Engineer: Which surface of Clostridium ferrous iron transport protein A does this antibody Fv cover?

Analyst: A patch of strands, adjoining loops and helical edges, mixing hydrophobic and charged side chains. All structures and binding outcomes here are computed estimates, and none has been measured.

Engineer: The target is MGGIPLTFLNIGEKGIVEIIEGSDTITKRLYEMGINKGSNIEIVKNDFGPLIVSLTGSRIAISKGLAQKILINKR

The starting Fv is VH: QVQLVQSGAEVRKPGASVTVSCKTSGYTFTNYDLVWVRQAPGQGLEWMGVIEPDDGKTYFAQKFKGRVTLTRDTSTSTVFMELSSLRSDDTAIYYCARIKDPTIPFMEYNALHFWGQGTLVTVSS VL: DIVMTQSPLSLPVTPGEAASISCRSSQSLLVGGGHSFLDWYLQKPGQSPQLLIYLDSRRNTGVPHRFSGSGSGTEFTLKISRVEAEDVGVYYCMQSLKGYTFGQGTKVEIK

Structure prediction before any mutation:
Amino acid sequence: MGGIPLTFLNIGEKGIVEIIEGSDTITKRLYEMGINKGSNIEIVKNDFGPLIVSLTGSRIAISKGLAQKILINKR
Amino acid sequence: QVQLVQSGAEVRKPGASVTVSCKTSGYTFTNYDLVWVRQAPGQGLEWMGVIEPDDGKTYFAQKFKGRVTLTRDTSTSTVFMELSSLRSDDTAIYYCARIKDPTIPFMEYNALHFWGQGTLVTVSS
Amino acid sequence: DIVMTQSPLSLPVTPGEAASISCRSSQSLLVGGGHSFLDWYLQKPGQSPQLLIYLDSRRNTGVPHRFSGSGSGTEFTLKISRVEAEDVGVYYCMQSLKGYTFGQGTKVEIK
């Protein structure tokens, strides 16, 4: 299915959310953070600890386990 | 109970290398990053590097790149920090520390909750 | 690189008084959800550091309620509402957003 896990992007790379894999709880939580299909995401930090992304000018810290469930199309 | 137990004090001459071990217990070794921090006598805390024990990936403070090696042995739940080309200003207490368990859903923290007892490394001619 | 600056560097206190320690970062530490990646540690004499506050204001398990953290973005404060003899030591703020950077430390001692 389309997209690659968000965790595969490097610093400065951008993507558009294609699919969020997982339960209604996971999807709802991500939606509350502003992450849904069509969201534009830029990687700010992807080393140790949480993945940090930029979404509409705000930084969001996401556990890597959750970030793996966000499939994006790299731009 | 989470425990981080470090190897004993070391004395070295300038130019040598030293290895400090950090043996962990009370949790699943591969689930949490381990962080190395040092403290020179009478001075503050200084980050050295991080190891992800799952895959062995390492990250270093710029100051220590090229001189610090972090490795792990998953069968003994132990991390090793080697510092090479020692100088007298490397005399310090070296700590290992483990990151905190998450308390906010879906969010990891980098705060350092559990600390080893520290290992004094003395570099003198 | 993110620079962390603490003030004061030395803080003599009388038991029972309040104490306040400031920490400033050269870059914003704010992330989504209103949290900043700013932690506070206490190192008592002869001991390893211990985590007091994480995510700018959350108390670690077992930390007395007289310790409180506040601030956001680039400016942070640790308050001790009534200093006790066991609170002596060096207090460090630390940013954990991009690597780790500790402040210089604030030595709190009984005068």

Numbering is sequential along each chain. H: and L: mark the heavy and light chains, and unprefixed residues are the target's. What is the effect of H:M107F+L:G33N?

Analyst: Neutral: predicted binding is about the same. These mutations sit in CDR-H3 and CDR-L1, but neither the start nor the variant docks convincingly. The start remains the working design.

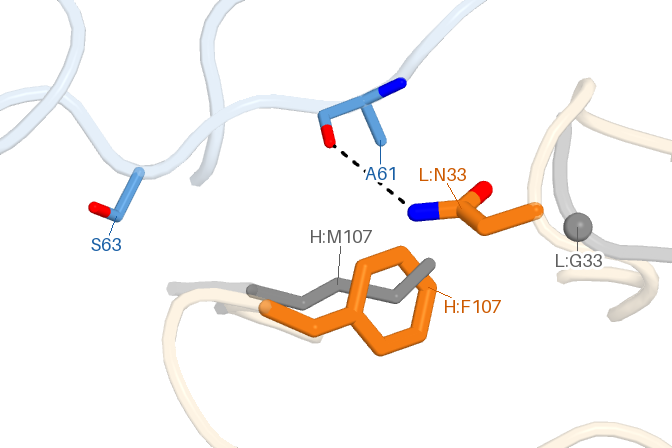
H:M107F+L:G33N near Ala61 and Ser63, with old side chains gray, new ones orange and target residues blue. The close-ups each come from a single predicted structure, whose polar contacts are dashed; the text counts only contacts that most of the models share.

Engineer: Is L:L29I+L:F37I+L:G99R+L:Y100T an upgrade?

Analyst: No, a predicted downgrade. It strips aromatic rings from CDR-L1 and CDR-L3 and adds a charge, but without a reliable pose, contacts cannot explain the loss.

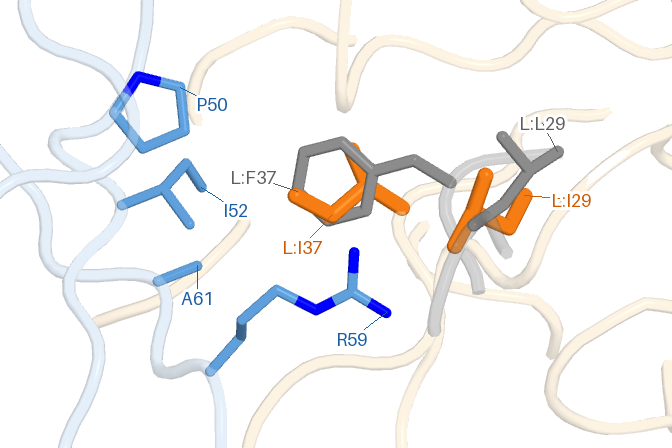
L:F37I and L:L29I with Pro50, Ile52, Arg59 and Ala61.

Engineer: True or false: L:S28K+L:G99Y would outperform the working design.

Analyst: False, it is predicted to underperform. Both light-chain loops gain bulk, and the placement stays too uncertain to say why that hurts.

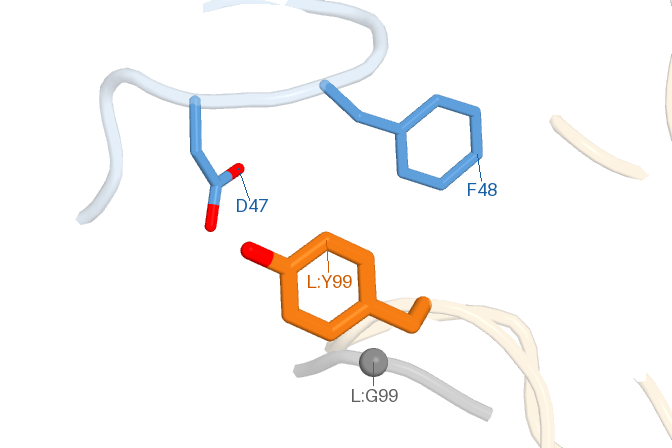
L:G99Y with Asp47 and Phe48.

Engineer: Should I expect H:F106L+H:M107F+L:K98L to boost binding?

Analyst: Yes, a boost is predicted, and a credible pose appears. In CDR-H3, H:Leu106 rests against helical Arg29 and Leu66, while H:Phe107 grazes Ala61. In CDR-L3, L:Leu98 meets Lys45, which the old lysine might have repelled. The mutations share the credit, and this becomes the working design.

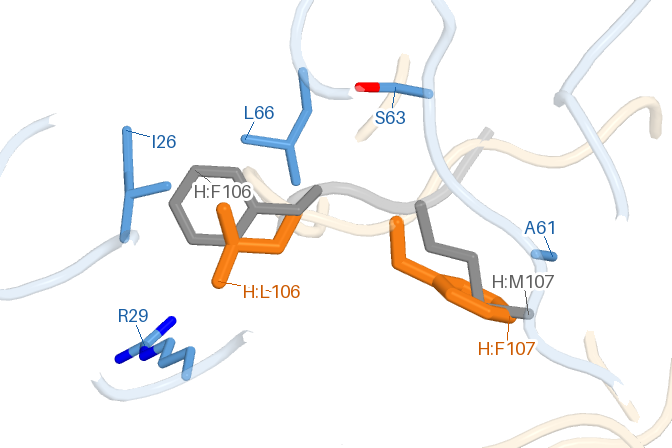
H:F106L+H:M107F with Ile26, Arg29, Ala61, Ser63 and Leu66.

Engineer: Does H:E108R+L:G99D gain or lose affinity?

Analyst: It loses predicted affinity, and the pose becomes unreliable. H:Glu108 lies against Pro50 and Ser63, and L:Gly99 skims Phe48. Reversing a charge near Lys64 or crowding an aspartate against that ring could be responsible.

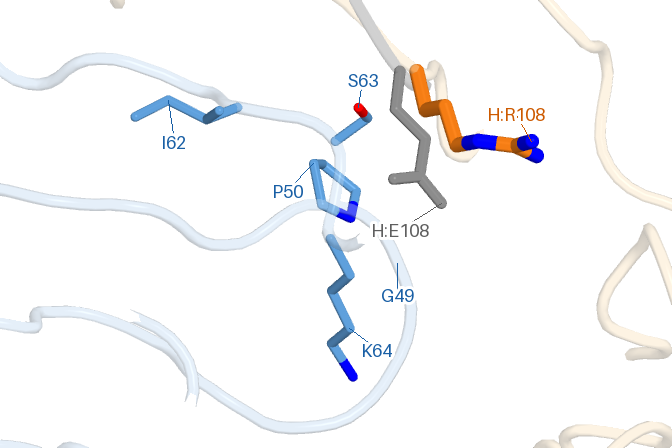
H:E108R with Gly49, Pro50, Ile62, Ser63 and Lys64.

Engineer: Characterise the effect of H:E52Q+L:G32P.

Analyst: Strongly unfavourable: predicted binding suffers badly, and no dependable pose survives. H:Glu52 in CDR-H2 only brushes Asp47, Phe48 and Lys64, but L:Gly32 hydrogen-bonds backbone to backbone with Arg59. Proline lacks an amide hydrogen and restricts the loop, so it may break that pairing, though the lost heavy-chain charge could also matter.

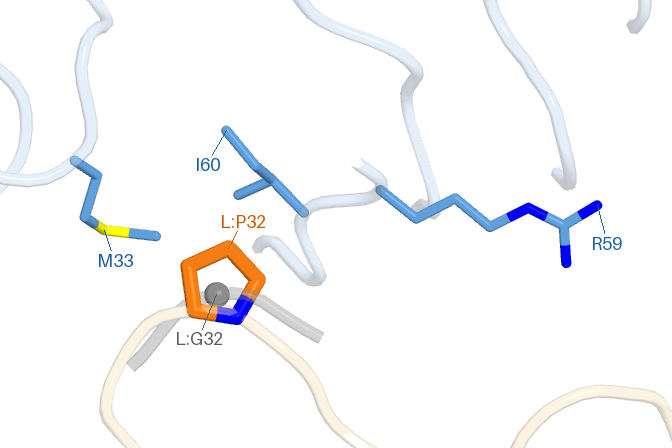
L:G32P with Met33, Arg59 and Ile60.

Engineer: Is L:G33N+L:S36N an upgrade?

Analyst: Yes, a predicted upgrade, and both mutations carry forward. Neither old residue has a steady contact. L:Asn33 now hydrogen-bonds to the backbone of Ala61, while L:Asn36 stays unengaged and L:Ser28 loses its bond to Arg59. An amide side chain plausibly suits this exposed strand backbone.

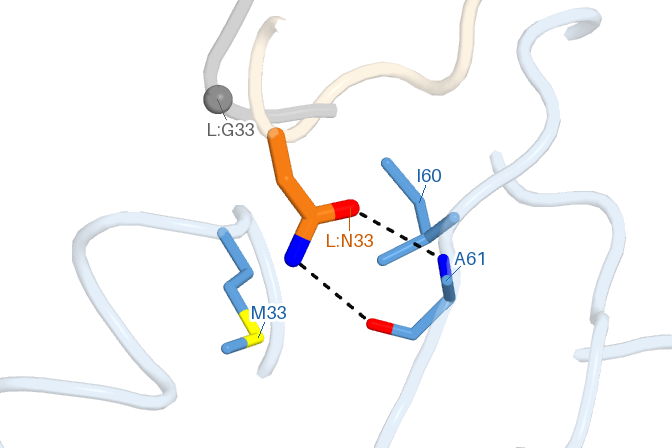
L:G33N with Met33, Ile60 and Ala61.

Engineer: True or false: L:N33L would outperform the working design.

Analyst: False, it should underperform, by the predictions. Leucine is similar in size but cannot make the side-chain bond to Ala61, and finds no lasting contact. L:Ser28 regains Arg59 and L:Val31 reaches Ile60, but H:Glu108 loses Gly49 and its bond to the Lys64 backbone. This lone mutation suggests that the amide matters.

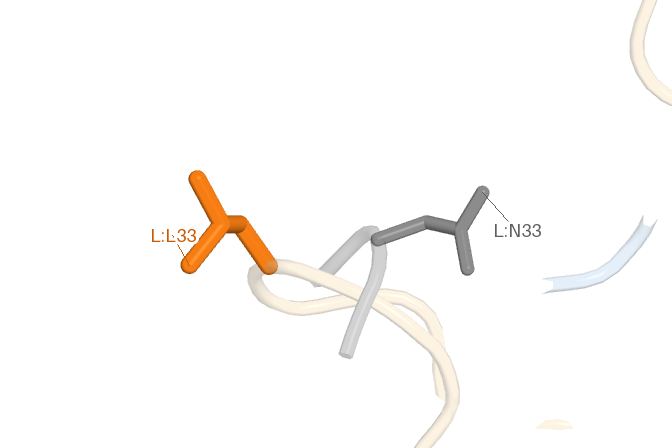
L:N33L, with the old binder laid onto the new pose and no target residue close enough to draw.

Engineer: Should I expect L:G99S+L:Y100E to boost binding?

Analyst: No, expect a steep decline, with no trustworthy pose. L:Tyr100 sits against Phe48, and L:Gly99 lightly touches Lys45 and Phe48. Trading an aromatic partner for a carboxylate probably suits Phe48 poorly, and serine may add crowding.

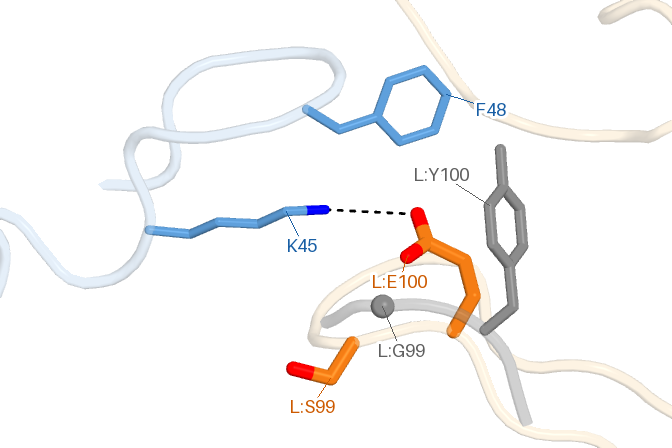
L:G99S+L:Y100E with Lys45 and Phe48.

Engineer: Does H:P105E+H:N110E gain or lose affinity?

Analyst: It gains predicted affinity and becomes the working design. H:Glu105 only grazes Arg29 and Met33, giving up the proline's backbone bond to Arg29. H:Glu110 settles against Gly49, which the asparagine merely skims. H:Leu106 gains Met33 and a backbone bond with Ser63, and H:Phe107 gains Pro50, while H:Glu108 loosens its hold. The benefit may come from reseating CDR-H3.

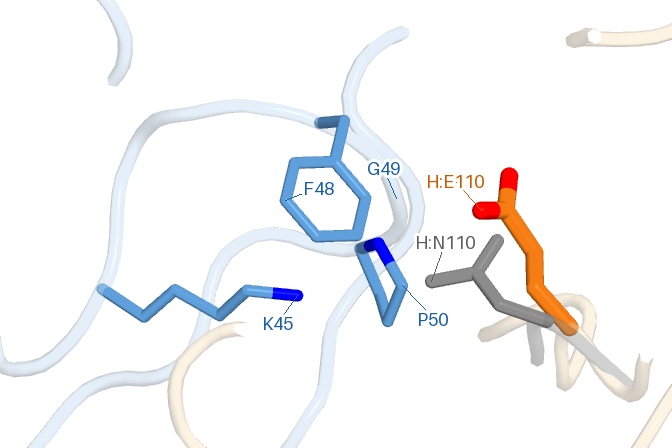
H:N110E with Lys45, Phe48, Gly49 and Pro50.

Engineer: What is the effect of H:F107M+H:E108Y+H:E110V?

Analyst: Unfavourable: modelled binding suffers. H:Phe107 spans Pro50, Ala61 and Ile62, whereas methionine keeps only Ala61. H:Val110 holds Gly49 more loosely. H:Tyr108 covers Gly49 and Pro50, and L:Leu98 gains Lys45, but these apparently cannot offset losing the broad ring at H:107 and the acidic side chains.

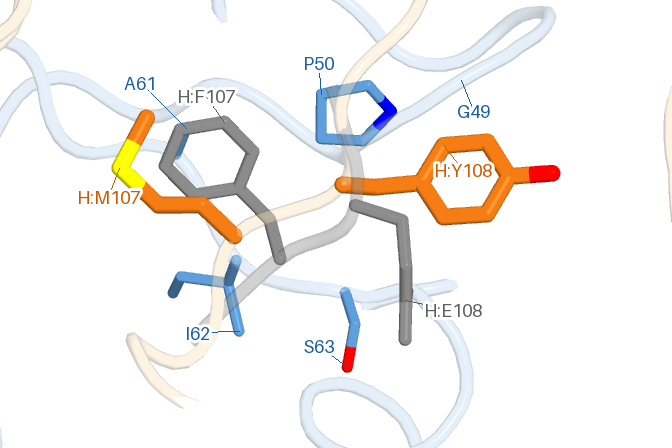
H:F107M+H:E108Y with Gly49, Pro50, Ala61, Ile62 and Ser63.

Engineer: Is H:Y59F+L:V31L+L:F37L+L:L98Y an upgrade?

Analyst: No, a large predicted downgrade. H:Phe59 keeps the tyrosine's contacts with Asp47 and Phe48, but L:Leu31 trades Ile60 and Ala61 for Ile52. L:Leu37 slips off Ala61, and L:Tyr98 grazes Arg59 in place of Lys45. H:Leu106 also loses its Ser63 bond, and H:Phe107 loses Pro50 and Ile62. Reshaping the light-chain surface may unseat CDR-H3.

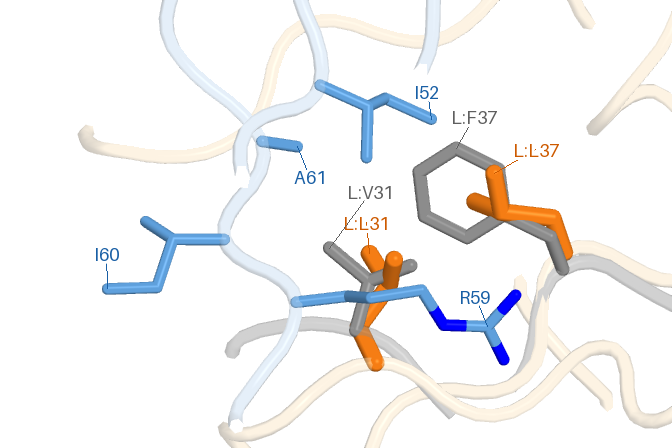
L:V31L+L:F37L with Ile52, Arg59, Ile60 and Ala61.

Engineer: True or false: H:L106E+H:F107L+L:S28T+L:Y100F would outperform the working design.

Analyst: False, it is predicted to underperform. H:Glu106 forms a salt bridge with Arg29 but gives up Met33, Leu66 and the Ser63 bond. H:Leu107 retains only Ala61, L:Thr28 loses the bond to Arg59, and L:Phe100 still meets Phe48. Despite new contacts from H:Glu108 and L:Phe37, the ion pair seems a poor trade for hydrophobic packing.

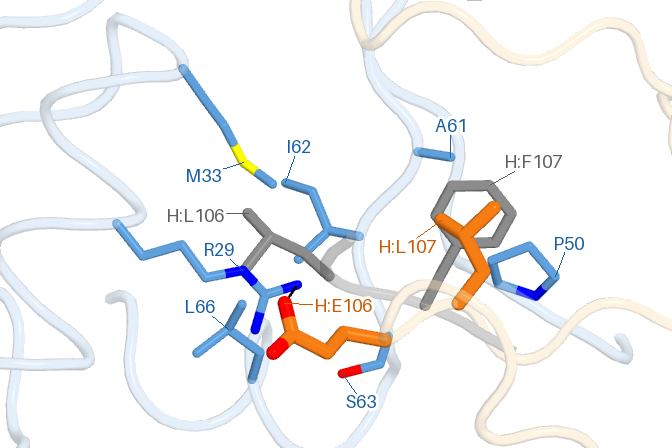
H:L106E+H:F107L with Arg29, Met33, Pro50, Ala61, Ile62, Ser63 and Leu66.

Engineer: Should I expect H:N31G+H:D33N+H:P102I+L:G32K to boost binding?

Analyst: Yes, a boost is predicted, and all four carry forward. L:Lys32 keeps the backbone pairing with Arg59, lies along Met33, Ser58 and Ile60, and hydrogen-bonds to the Met33 backbone. Lysine's long stem and polar tip plausibly suit both jobs. Positions H:31 and H:102 stay clear of the target, and H:33 still brushes Phe48 and Gly49. Elsewhere, H:Glu105 gains a salt bridge with Arg29, H:Phe107 reaches Ser63 and L:Asn33 reaches Met33, while L:Ser28 loses its Arg59 bond and L:Val31 loses Ile60. No mutation's share is isolated.

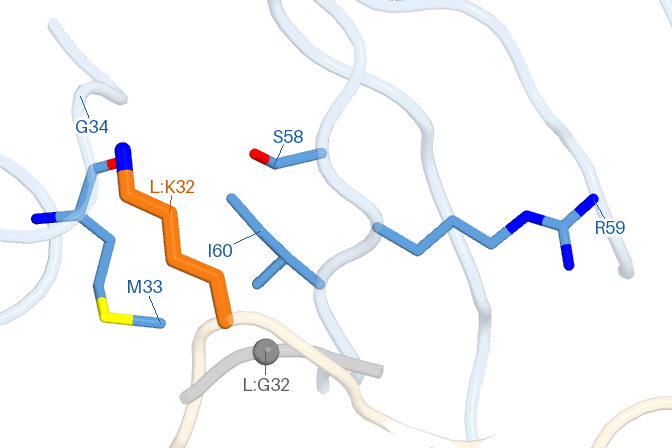
L:G32K with Met33, Gly34, Ser58, Arg59 and Ile60.

Engineer: Does L:L97P+L:L98A gain or lose affinity?

Analyst: It loses much predicted affinity. L:Leu97 nestles against Ile52 and L:Leu98 against Lys45, whereas proline makes only glancing contacts and alanine no steady one. L:Gln27 also loses its bond to Arg59, although L:Ser28 regains one. The shorter side chains probably leave these strands poorly covered.

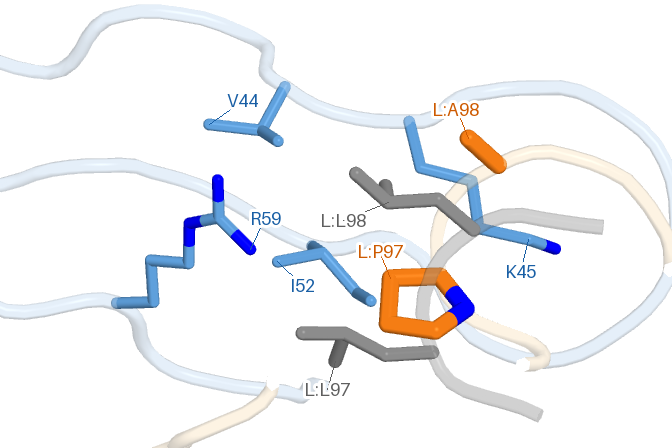
L:L97P+L:L98A with Val44, Lys45, Ile52 and Arg59.

Engineer: Characterise the effect of H:I104L.

Analyst: Favourable: predicted binding improves, and the mutation stays. Neither side chain steadily contacts the target, while nearby H:Leu106 shifts from Arg29 to Ile62. A change in loop shape is possible, but the contacts do not settle the cause.

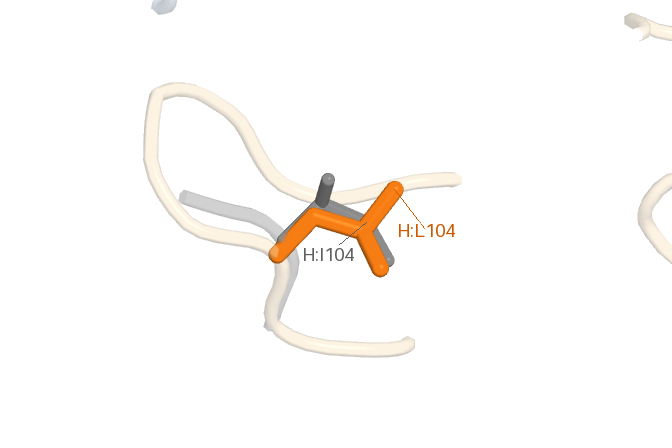
H:I104L, with no target residue close enough to draw.

Engineer: Which design is best overall?

Analyst: That last variant, with a confidently modelled interface and predicted binding far better than the start's: VH: QVQLVQSGAEVRKPGASVTVSCKTSGYTFTGYNLVWVRQAPGQGLEWMGVIEPDDGKTYFAQKFKGRVTLTRDTSTSTVFMELSSLRSDDTAIYYCARIKDITLELFEYEALHFWGQGTLVTVSS VL: DIVMTQSPLSLPVTPGEAASISCRSSQSLLVKNGHNFLDWYLQKPGQSPQLLIYLDSRRNTGVPHRFSGSGSGTEFTLKISRVEAEDVGVYYCMQSLLGYTFGQGTKVEIK

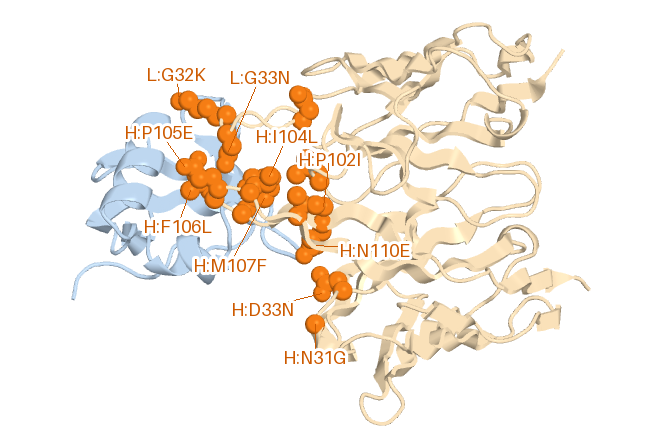
The final complex, with the target pale blue, the binder pale orange and side chains that differ from the start as orange spheres.

Engineer: What does this target want from a binder?

Analyst: The predictions favour hydrophobic cover combined with hydrogen bonds to its backbone. In CDR-H3, that means leucine at H:106 against Ile62 and Leu66, phenylalanine at H:107 across Pro50 and Ala61 to Ser63, and glutamate at H:105 beside Arg29. In CDR-L1, they favour lysine at L:32 and asparagine at L:33 to bond with the backbone of Met33, Arg59 and Ala61, flanked by L:Val31 and L:Phe37. Leucines at L:97 and L:98 cover Ile52 and Lys45, while H:Trp47, H:Val50, H:Tyr59 and L:Tyr100 surround Phe48.

They disfavour leucine at L:33. With less certainty, since these mutations come in groups, they also disfavour proline at L:32, charge at H:106 or L:100, losing the ring at H:107, shrinking the CDR-L3 leucines and replacing L:Gly99.